# Side-chain swaps in an antibody Fv against FapA

Target, the FruA-associating protein FapA from Cystobacterineae (possibly a single domain): MNQVEPTPQVAGWLRMRASQWLTTAQKDFNAALFARDGSEASFDRYADARSELDSAEAWALRVSEFLAHVR

Starting Fv: VH: QITLKESGPTLVKPTQTLTLTCSFSGFPLNNDDIAVGWIRQPPGKALEWLALIGADDSKFHTTSLKTRLTISKDTSKNQVVLTMTNMDPVDTATYYCARFEASKTRLDITVDIWGQGTTVTVSS VL: ELVLTQPPSVSAAPGQKVTISCSGSSSDVKDYAFSWYQQLPGTAPKLLIYDNKKRPSGIPDRFSGSKSGTSATLGITGLQTGDEADYYCGTFEFFRFDIVFGGGTELTVL

Backbone model:
């Protein structure tokens, strides 16, 4: 739904925060991957971190596509 | 201890400009995750976000009041100032200074610390 | 404009469980995170829940949050008379950079 047109200031903020989210999600995923010990709890933490990384990647792409139409 | 304290007039007349100052302590306004801003609450009614300002001097205002609101900061004094023009009796409310935190793991902002609020009456 | 709709009031007895709903007026809300705020009588609001279900330090686990689709829910178990307050949901419309609160729910503990 393209009913909102952000200001350049809002666009800049969105780009910065999406990038920061992606960076954090990558760090968390790597930490969860290396902390696996065969327990159900460590497996659940890994699955959650993977899901968070997938979300951060999807949103980074969505923000980039949205901002490609700003100007 | 993190504190935010509102100061300014408690009574203004219709059409006048309201100026509120927030003095904060216990944290610096110097990183991308933190902003200071204002939320109001008319008597017996819901919360309404007004504006916020970040460390990089980025300023954001609620769309419905954007033309009436100005927000600024003085980092050396740990102060944030809100100005609201053309006051009307419907603007009678408690005005809260607050700290806003941007999430590192979501595109989200929440209000994590609230001042005690100051009640402003606009009397015609 | 996004509207977050809450029931005006809810009530329950001490020790019981209550839930408070928050429904968004736009399908875009399925992409947003929700927060919840408690406002005790005569005081400023306090953050209870952020990121749909996370609790800040100092908030007891009898407060819980969840989200399904375009709706968020605050759950309170083991109700105490000190829980009598107004409760507000909030969200951030990030494409508009707009912070939106629900209309509030008055909780009465009888």
């Amino acid at each position: 739904m393209n009913q909102v047109e952000p200001t350049p200031q809002v666009a800049g903020w969105l780009r910065m925060r999406a990038s920061q989210w992606l960076t954090t999600a990558q760090k968390d995923f790597n930490a969860a991957l290396f902390a696996r010990d065969g327990s159900e709890a460590s497996f659940d933490r890994y699955a959650d971190a993977r899901s968070e990384l997938d979300s951060a990647e999807a949103w980074a792409l969505r923000v980039s596509e949205f901002l490609a139409h700003v100007r | 201890q993190i504190t935010l304290k509102e100061s300014g007039p408690t009574l203004v007349k219709p059409t006048q400009t309201l100026t509120l100052t927030c003095s904060f302590s216990g944290f610096p306004l110097n990183n991308d995750d933190i902003a200071v801003g204002w939320i109001r609450q008319p008597p017996g009614k819901a919360l309404e976000w007004l504006a916020l300002i970040g460390a990089d001097d980025s300023k954001f205002h609620t769309t419905s009041l954007k033309t009436r609101l100005t927000i600024s900061k003085d980092t050396s004094k740990n102060q944030v100032v809100l100005t609201m023009t053309n006051m009307d009796p419907v603007d009678t409310a408690t005005y809260y200074c607050a700290r806003f935190e941007a999430s590192k793991t979501r595109l989200d902002i929440t209000v994590d610390i609230w001042g005690q609020g100051t009640t402003v009456t606009v009397s015609s | 404009e996004l509207v977050l709709t809450q029931p005006p009031s809810v009530s329950a007895a001490p020790g019981q469980k209550v839930t408070i709903s928050c429904s968004g007026s736009s399908s875009d809300v399925k992409d947003y995170a929700f927060s919840w705020y408690q406002q005790l009588p005569g005081t400023a609001p306090k953050l209870l829940i952020y990121d749909n279900k996370k609790r800040p330090s100092g908030i007891p686990d009898r407060f819980s949050g969840s989200k399904s689709g375009t709706s968020a829910t605050l759950g309170i178990t083991g109700l105490q008379t000190g829980d009598e307050a107004d409760y507000y949901c909030g969200t951030f419309e990030f494409f508009r950079f707009d912070i939106v609160f629900g209309g509030g729910t008055e909780l009465t503990v009888l």

The site is a largely helical surface that includes target V10, W13, L14, R17, W21, W59, R62 and F66. Binder residues are marked VH or VL and numbered sequentially along each chain. All structures and outcomes here are computed predictions, untested by experiment.

Each mutant is built on the best design so far and compared with it. Swaps carry forward only where stated.

## VH F60P and VH R106I

VH F60, in CDR-H2, rests against target Q9 and V10, while VH R106, in CDR-H3, grazes target W21. Do these swaps improve modelled recognition?

Prediction: No, recognition is expected to worsen sharply. No reliable pose emerges. Proline may remove useful packing or distort the backbone, but either swap could be responsible.

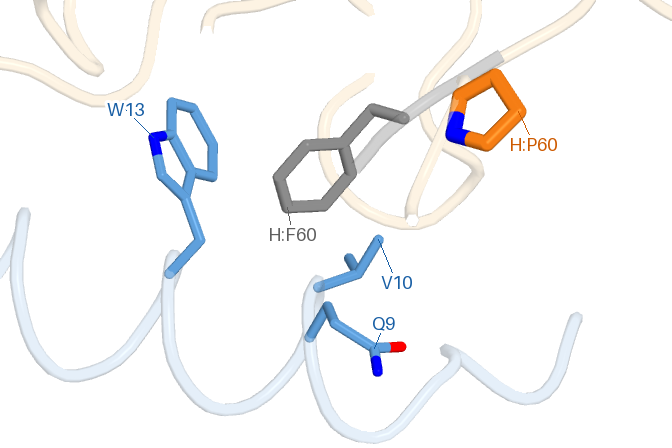
VH F60P beside target Q9, V10 and W13, with the old side chain gray, the new one orange and target residues blue. Here and below, any dashes link polar atoms that lie close in one sampled model; the text follows the consensus of the predictions, so the two can differ.

## VH T105R

VH T105, in CDR-H3, makes a backbone hydrogen bond to target W21. Is arginine predicted to improve binding, or be a liability?

Prediction: Neither; it is neutral. The bond survives, a salt bridge to target D28 forms, and VH D32 gains a backbone hydrogen bond to target R17. The cost of desolvating the charges may cancel the benefit.

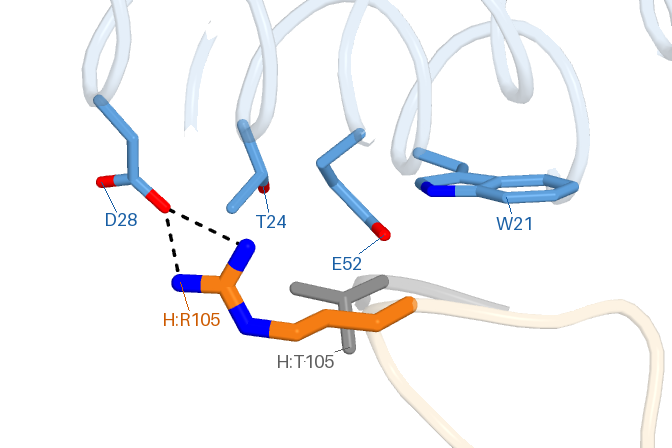
VH T105R with target W21, T24, D28 and E52.

## VH G54E and VH L107F

VH G54, in CDR-H2, has no consistent target contact, and VH L107, in CDR-H3, lies against target R17 and W21. Does this pair strengthen the modelled hold?

Prediction: Yes, computed binding strengthens, and both swaps carry forward. The glutamate hydrogen-bonds to target W13, the phenylalanine meets target L14, R17, A18, W59 and V63, and VH T105 settles against target W21. Either the new bond or the wider packing could explain the gain.

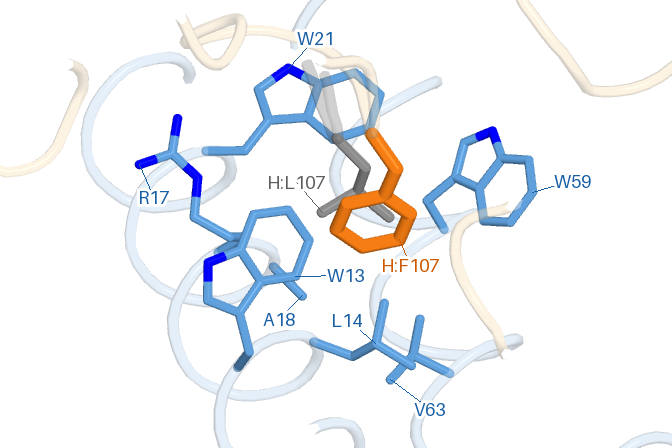
VH L107F among target W13, L14, R17, A18, W21, W59 and V63.

## VH D32E

VH D32, in CDR-H1, hydrogen-bonds to target Q20. Would one anticipate weaker binding with glutamate?

Prediction: No, comparable binding is anticipated. The longer side chain keeps both the charge and the bond, which probably explains the tolerance.

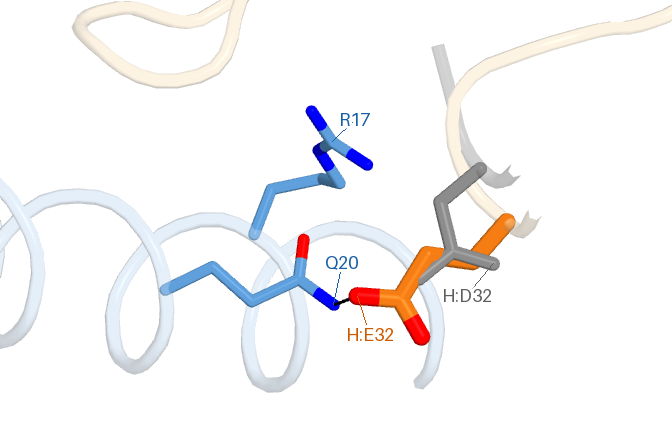
VH D32E near target R17 and Q20.

## VL D31E

VL D31, in CDR-L1, touches target W59 and forms a salt bridge with target R62. In what direction, if any, would glutamate move predicted binding?

Prediction: It stays put. The salt bridge persists while the packing goes, suggesting that the packing contributes little here.

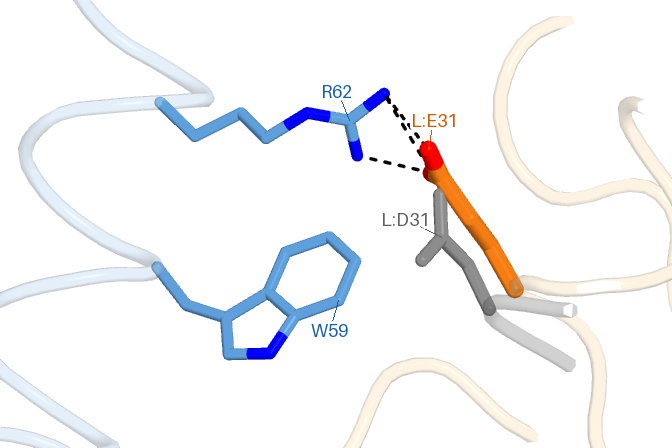
VL D31E beside target W59 and R62.

## VH F60S and VL R96L

VH F60 now lies against target Q9 and W13, and VL R96, in CDR-L3, against target V4. Does this mutant lose or gain predicted affinity?

Prediction: It loses a great deal. The Fv cannot be placed with confidence. Trading an aromatic ring for a small polar group is a plausible cause, although the VL swap may contribute.

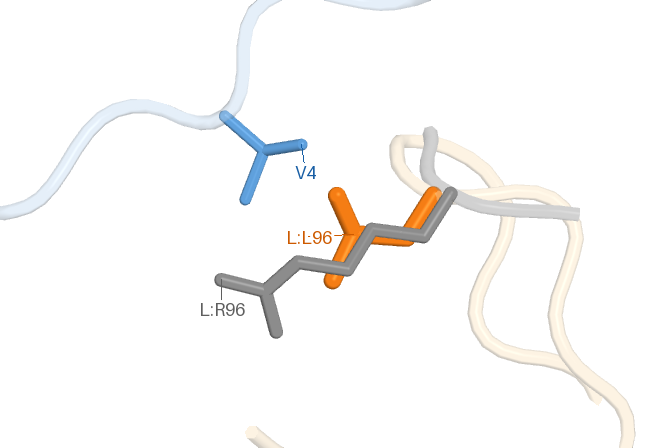
VL R96L near target V4, with the mutant laid onto the earlier design's pose.

## VH D32Y

VH D32 offers a small, acidic hydrogen-bond partner to target Q20. Does tyrosine confer better modelled recognition?

Prediction: No, recognition is expected to worsen. Packing on target Q20 replaces the bond, while VL F94 loses target L14 and VL R96 loses target V4. Since glutamate is tolerated, the lost charge or the ring's bulk may be the problem.

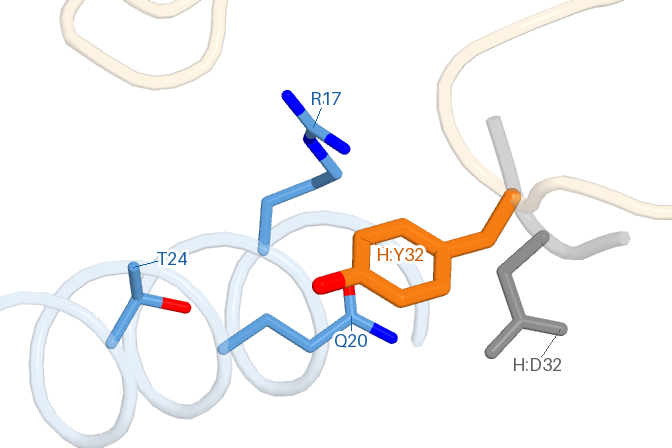
VH D32Y with target R17, Q20 and T24.

## VH T105V and VL F94N

VH T105 meets target W21 through packing and a backbone hydrogen bond. VL F94, in CDR-L3, covers target L14 and W59. Is this pair expected to help binding, or be a liability?

Prediction: It is a liability. Valine keeps the packing without the bond, and asparagine only brushes the target. VH F107 gains target W21 and VL F95 gains target W59 and R62, apparently without compensating. The swaps' effects cannot be separated.

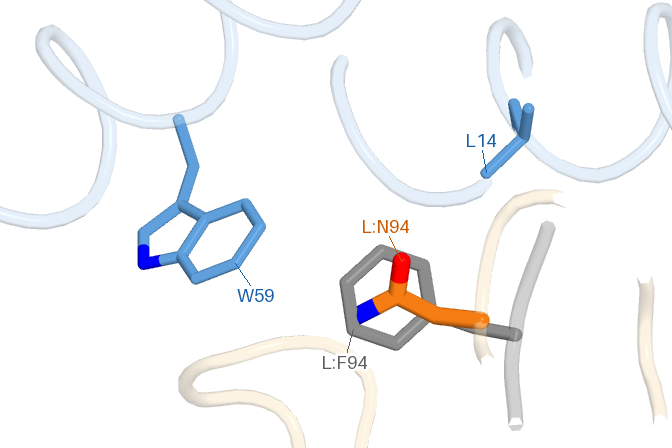
VL F94N beside target L14 and W59.

## VH D33S and VL F92M

VH D33, in CDR-H1, forms a salt bridge with target R17, and VL F92, in CDR-L3, leans on target W13. Do these swaps tighten the predicted hold?

Prediction: No, computed binding weakens. Methionine still reaches target W13, but serine makes no lasting contact. Among other shifts, VH D32 and VH E54 lose their hydrogen bonds to target Q20 and W13, respectively. The missing salt bridge is a likely cause, though it is not tested alone.

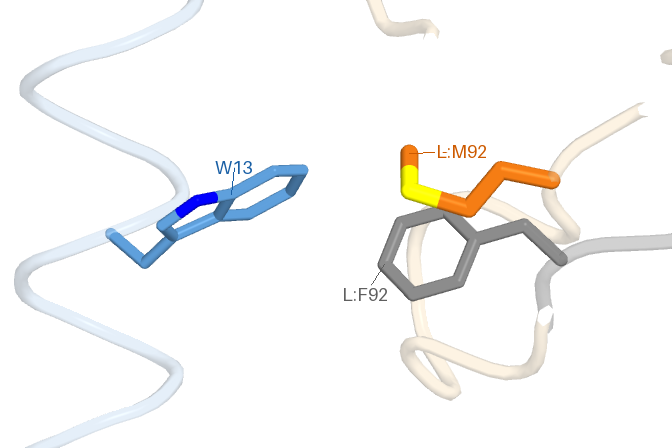
VL F92M beside target W13.

## VH K104N

VH K104, in CDR-H3, only skims target R17 and W21. Would one anticipate poorer binding with asparagine?

Prediction: Yes, weaker binding is anticipated. Asparagine adds a hydrogen bond to target R17, but VH F107 loses target L14. The loop may shift unfavorably, though the contacts give no clear explanation.

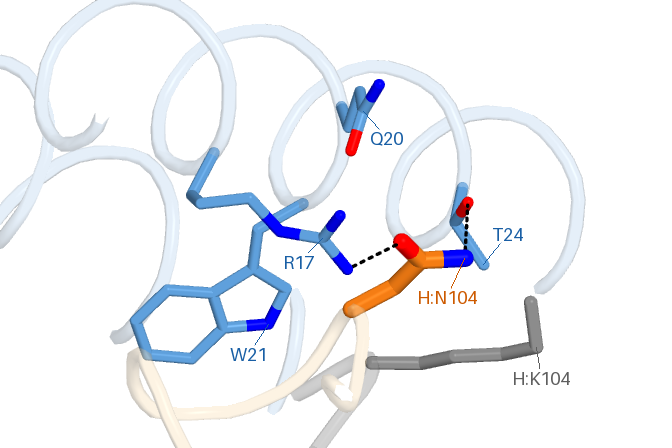
VH K104N with target R17, Q20, W21 and T24.

## VL F94P

VL F94 sets its ring against target L14 and W59. Which way, if any, would proline move modelled binding?

Prediction: Upward, and the swap carries forward. Proline retains target W59, which VL F95 now also meets, and VH F107 gains target W13 and W21. VH K59 loses its backbone hydrogen bond to target Q9. Proline may stiffen CDR-L3 in a shape that seats nearby side chains better.

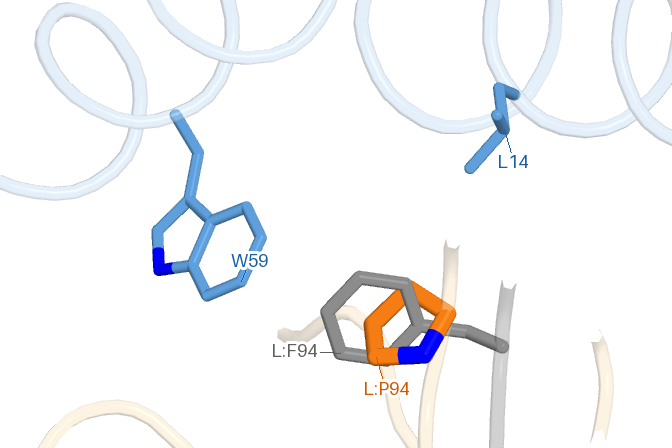
VL F94P beside target L14 and W59.

## VL R96E

VL R96 lies along target V4. Does reversing its charge lose or gain computed affinity?

Prediction: Neither gain nor loss. Glutamate makes the same contact, which probably depends on the side chain's carbon stem more than its charge.

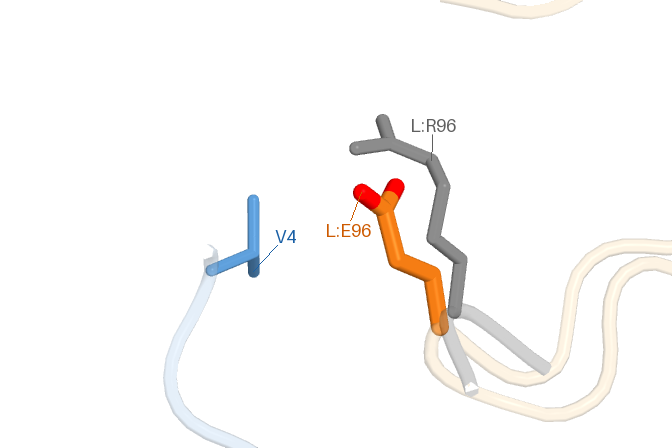
VL R96E near target V4.

## VH F60S and VL F95Q

VH F60 contacts target Q9, V10 and W13. VL F95, in CDR-L3, nestles among target L14, W59, R62, V63 and F66. Do polar replacements improve predicted recognition?

Prediction: No, modelled recognition is far worse. There is no trustworthy pose to inspect. Removing both rings probably strips away much of the hydrophobic packing, with each swap's share unknown.

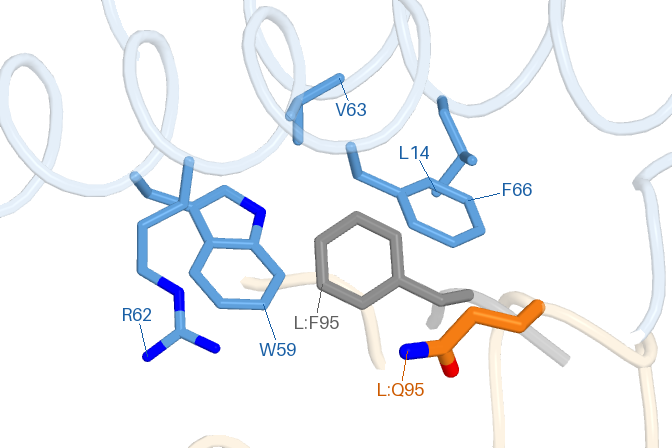
VL F95Q among target L14, W59, R62, V63 and F66.

## VL F97L

VL F97, in CDR-L3, spans target V10 and W13. Is leucine predicted to be an improvement or a liability?

Prediction: It is a liability. Leucine keeps target V10 but loses target W13, and VH F60 slips off target V10. The larger, flat ring seems necessary to bridge this patch.

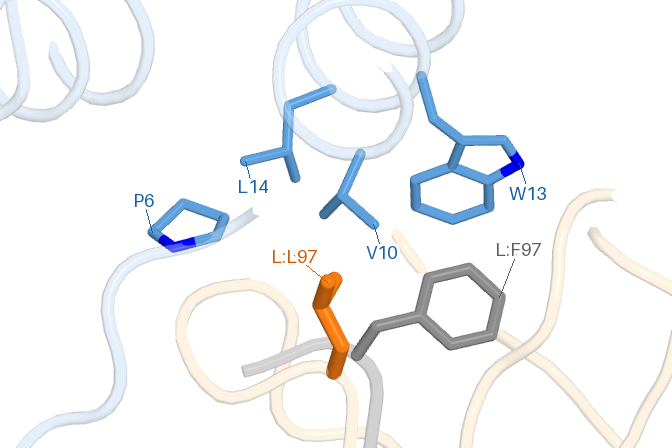
VL F97L with target P6, V10, W13 and L14.

## VH S103M and VH F107T

In CDR-H3, VH S103 makes a backbone hydrogen bond to target R17, and VH F107 touches target W13, L14, R17, A18, W21, W59 and V63. Does this pair strengthen the modelled hold?

Prediction: No, computed binding stays roughly where it was. Methionine scarcely reaches target R17. Threonine contacts target W13, R17 and W59, hydrogen-bonding to the last, and VH K59 regains its bond to target Q9. Polar gains may balance the losses.

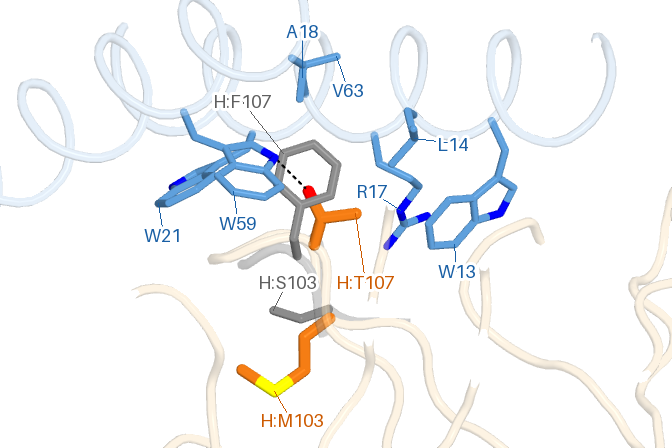
VH F107T and VH S103M with target W13, L14, R17, A18, W21, W59 and V63.

## VH F107L

VH F107 spreads across that same broad patch, including target W13, W21 and W59. Would one anticipate weaker binding on returning to leucine?

Prediction: No, better binding is anticipated, and the swap carries forward. Leucine touches only target R17, A18, W21 and W59, but may fit with less strain. This suggests that VH G54E drives the earlier paired gain, although VL F94P has since changed the background.

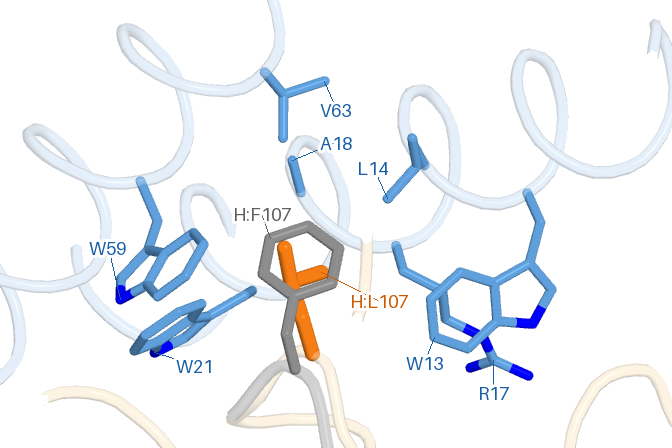
VH F107L among target W13, L14, R17, A18, W21, W59 and V63.

## VH T105R and VH D108T

VH T105 has its backbone hydrogen bond to target W21, while VH D108, also in CDR-H3, grazes target W13. In what direction, if any, would these swaps move predicted binding?

Prediction: It stays about level. Arginine keeps the bond and again pairs with target D28, while threonine remains at the fringe of target W13. That salt bridge again seems to add little.

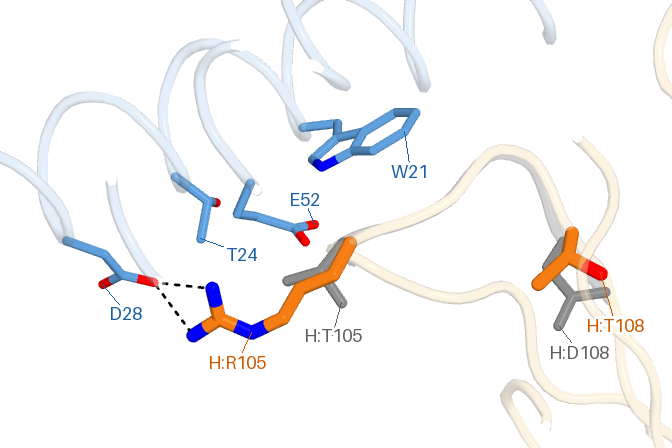
VH T105R and VH D108T with target W21, T24, D28 and E52.

## The resulting design

The best design overall carries VH G54E and VL F94P. It is predicted to bind far better than the start, with moderate confidence in the modelled interface.

Final Fv: VH: QITLKESGPTLVKPTQTLTLTCSFSGFPLNNDDIAVGWIRQPPGKALEWLALIEADDSKFHTTSLKTRLTISKDTSKNQVVLTMTNMDPVDTATYYCARFEASKTRLDITVDIWGQGTTVTVSS VL: ELVLTQPPSVSAAPGQKVTISCSGSSSDVKDYAFSWYQQLPGTAPKLLIYDNKKRPSGIPDRFSGSKSGTSATLGITGLQTGDEADYYCGTFEPFRFDIVFGGGTELTVL

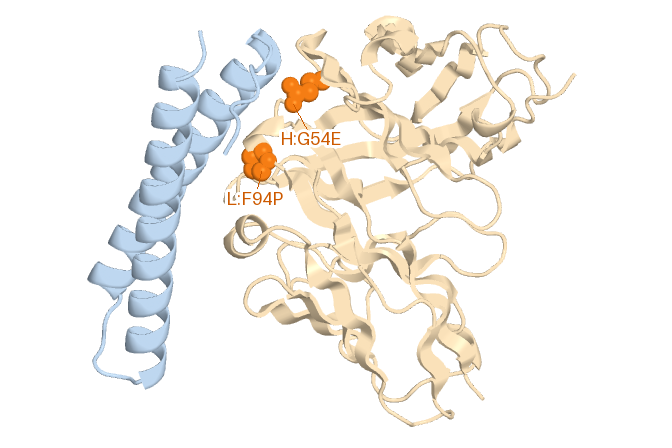
The final complex, with the target pale blue, the binder pale orange and the side chains of VH G54E and VL F94P as orange spheres.

## What this target wants from a binder

The predictions favor aromatic cover for the hydrophobic surface: VH F60 and VL F97 over target V10 and W13, VL F92 on target W13, and VL F95 among target L14, W59 and F66. Only VL F97 is tested alone, but every mutant lacking VH F60 fares far worse. Elsewhere, compact side chains do better, with leucine at VH 107 and proline at VL 94 each outranking phenylalanine.

Around this core, the predictions favor acidic residues: VH E54 facing target W13, VH D33 facing target R17, and aspartate or glutamate at VH 32 and at VL 31, which pairs with target R62. VL 96 accepts either charge, and reaching for target D28 brings no evident benefit.

Swaps to avoid include VH D32Y, VH K104N and VL F97L and, less certainly, polar replacements for the core rings or removal of the VH D33 charge. Added contacts alone do not ensure better predicted binding, so judge each swap by its fit and its effect on its neighbors.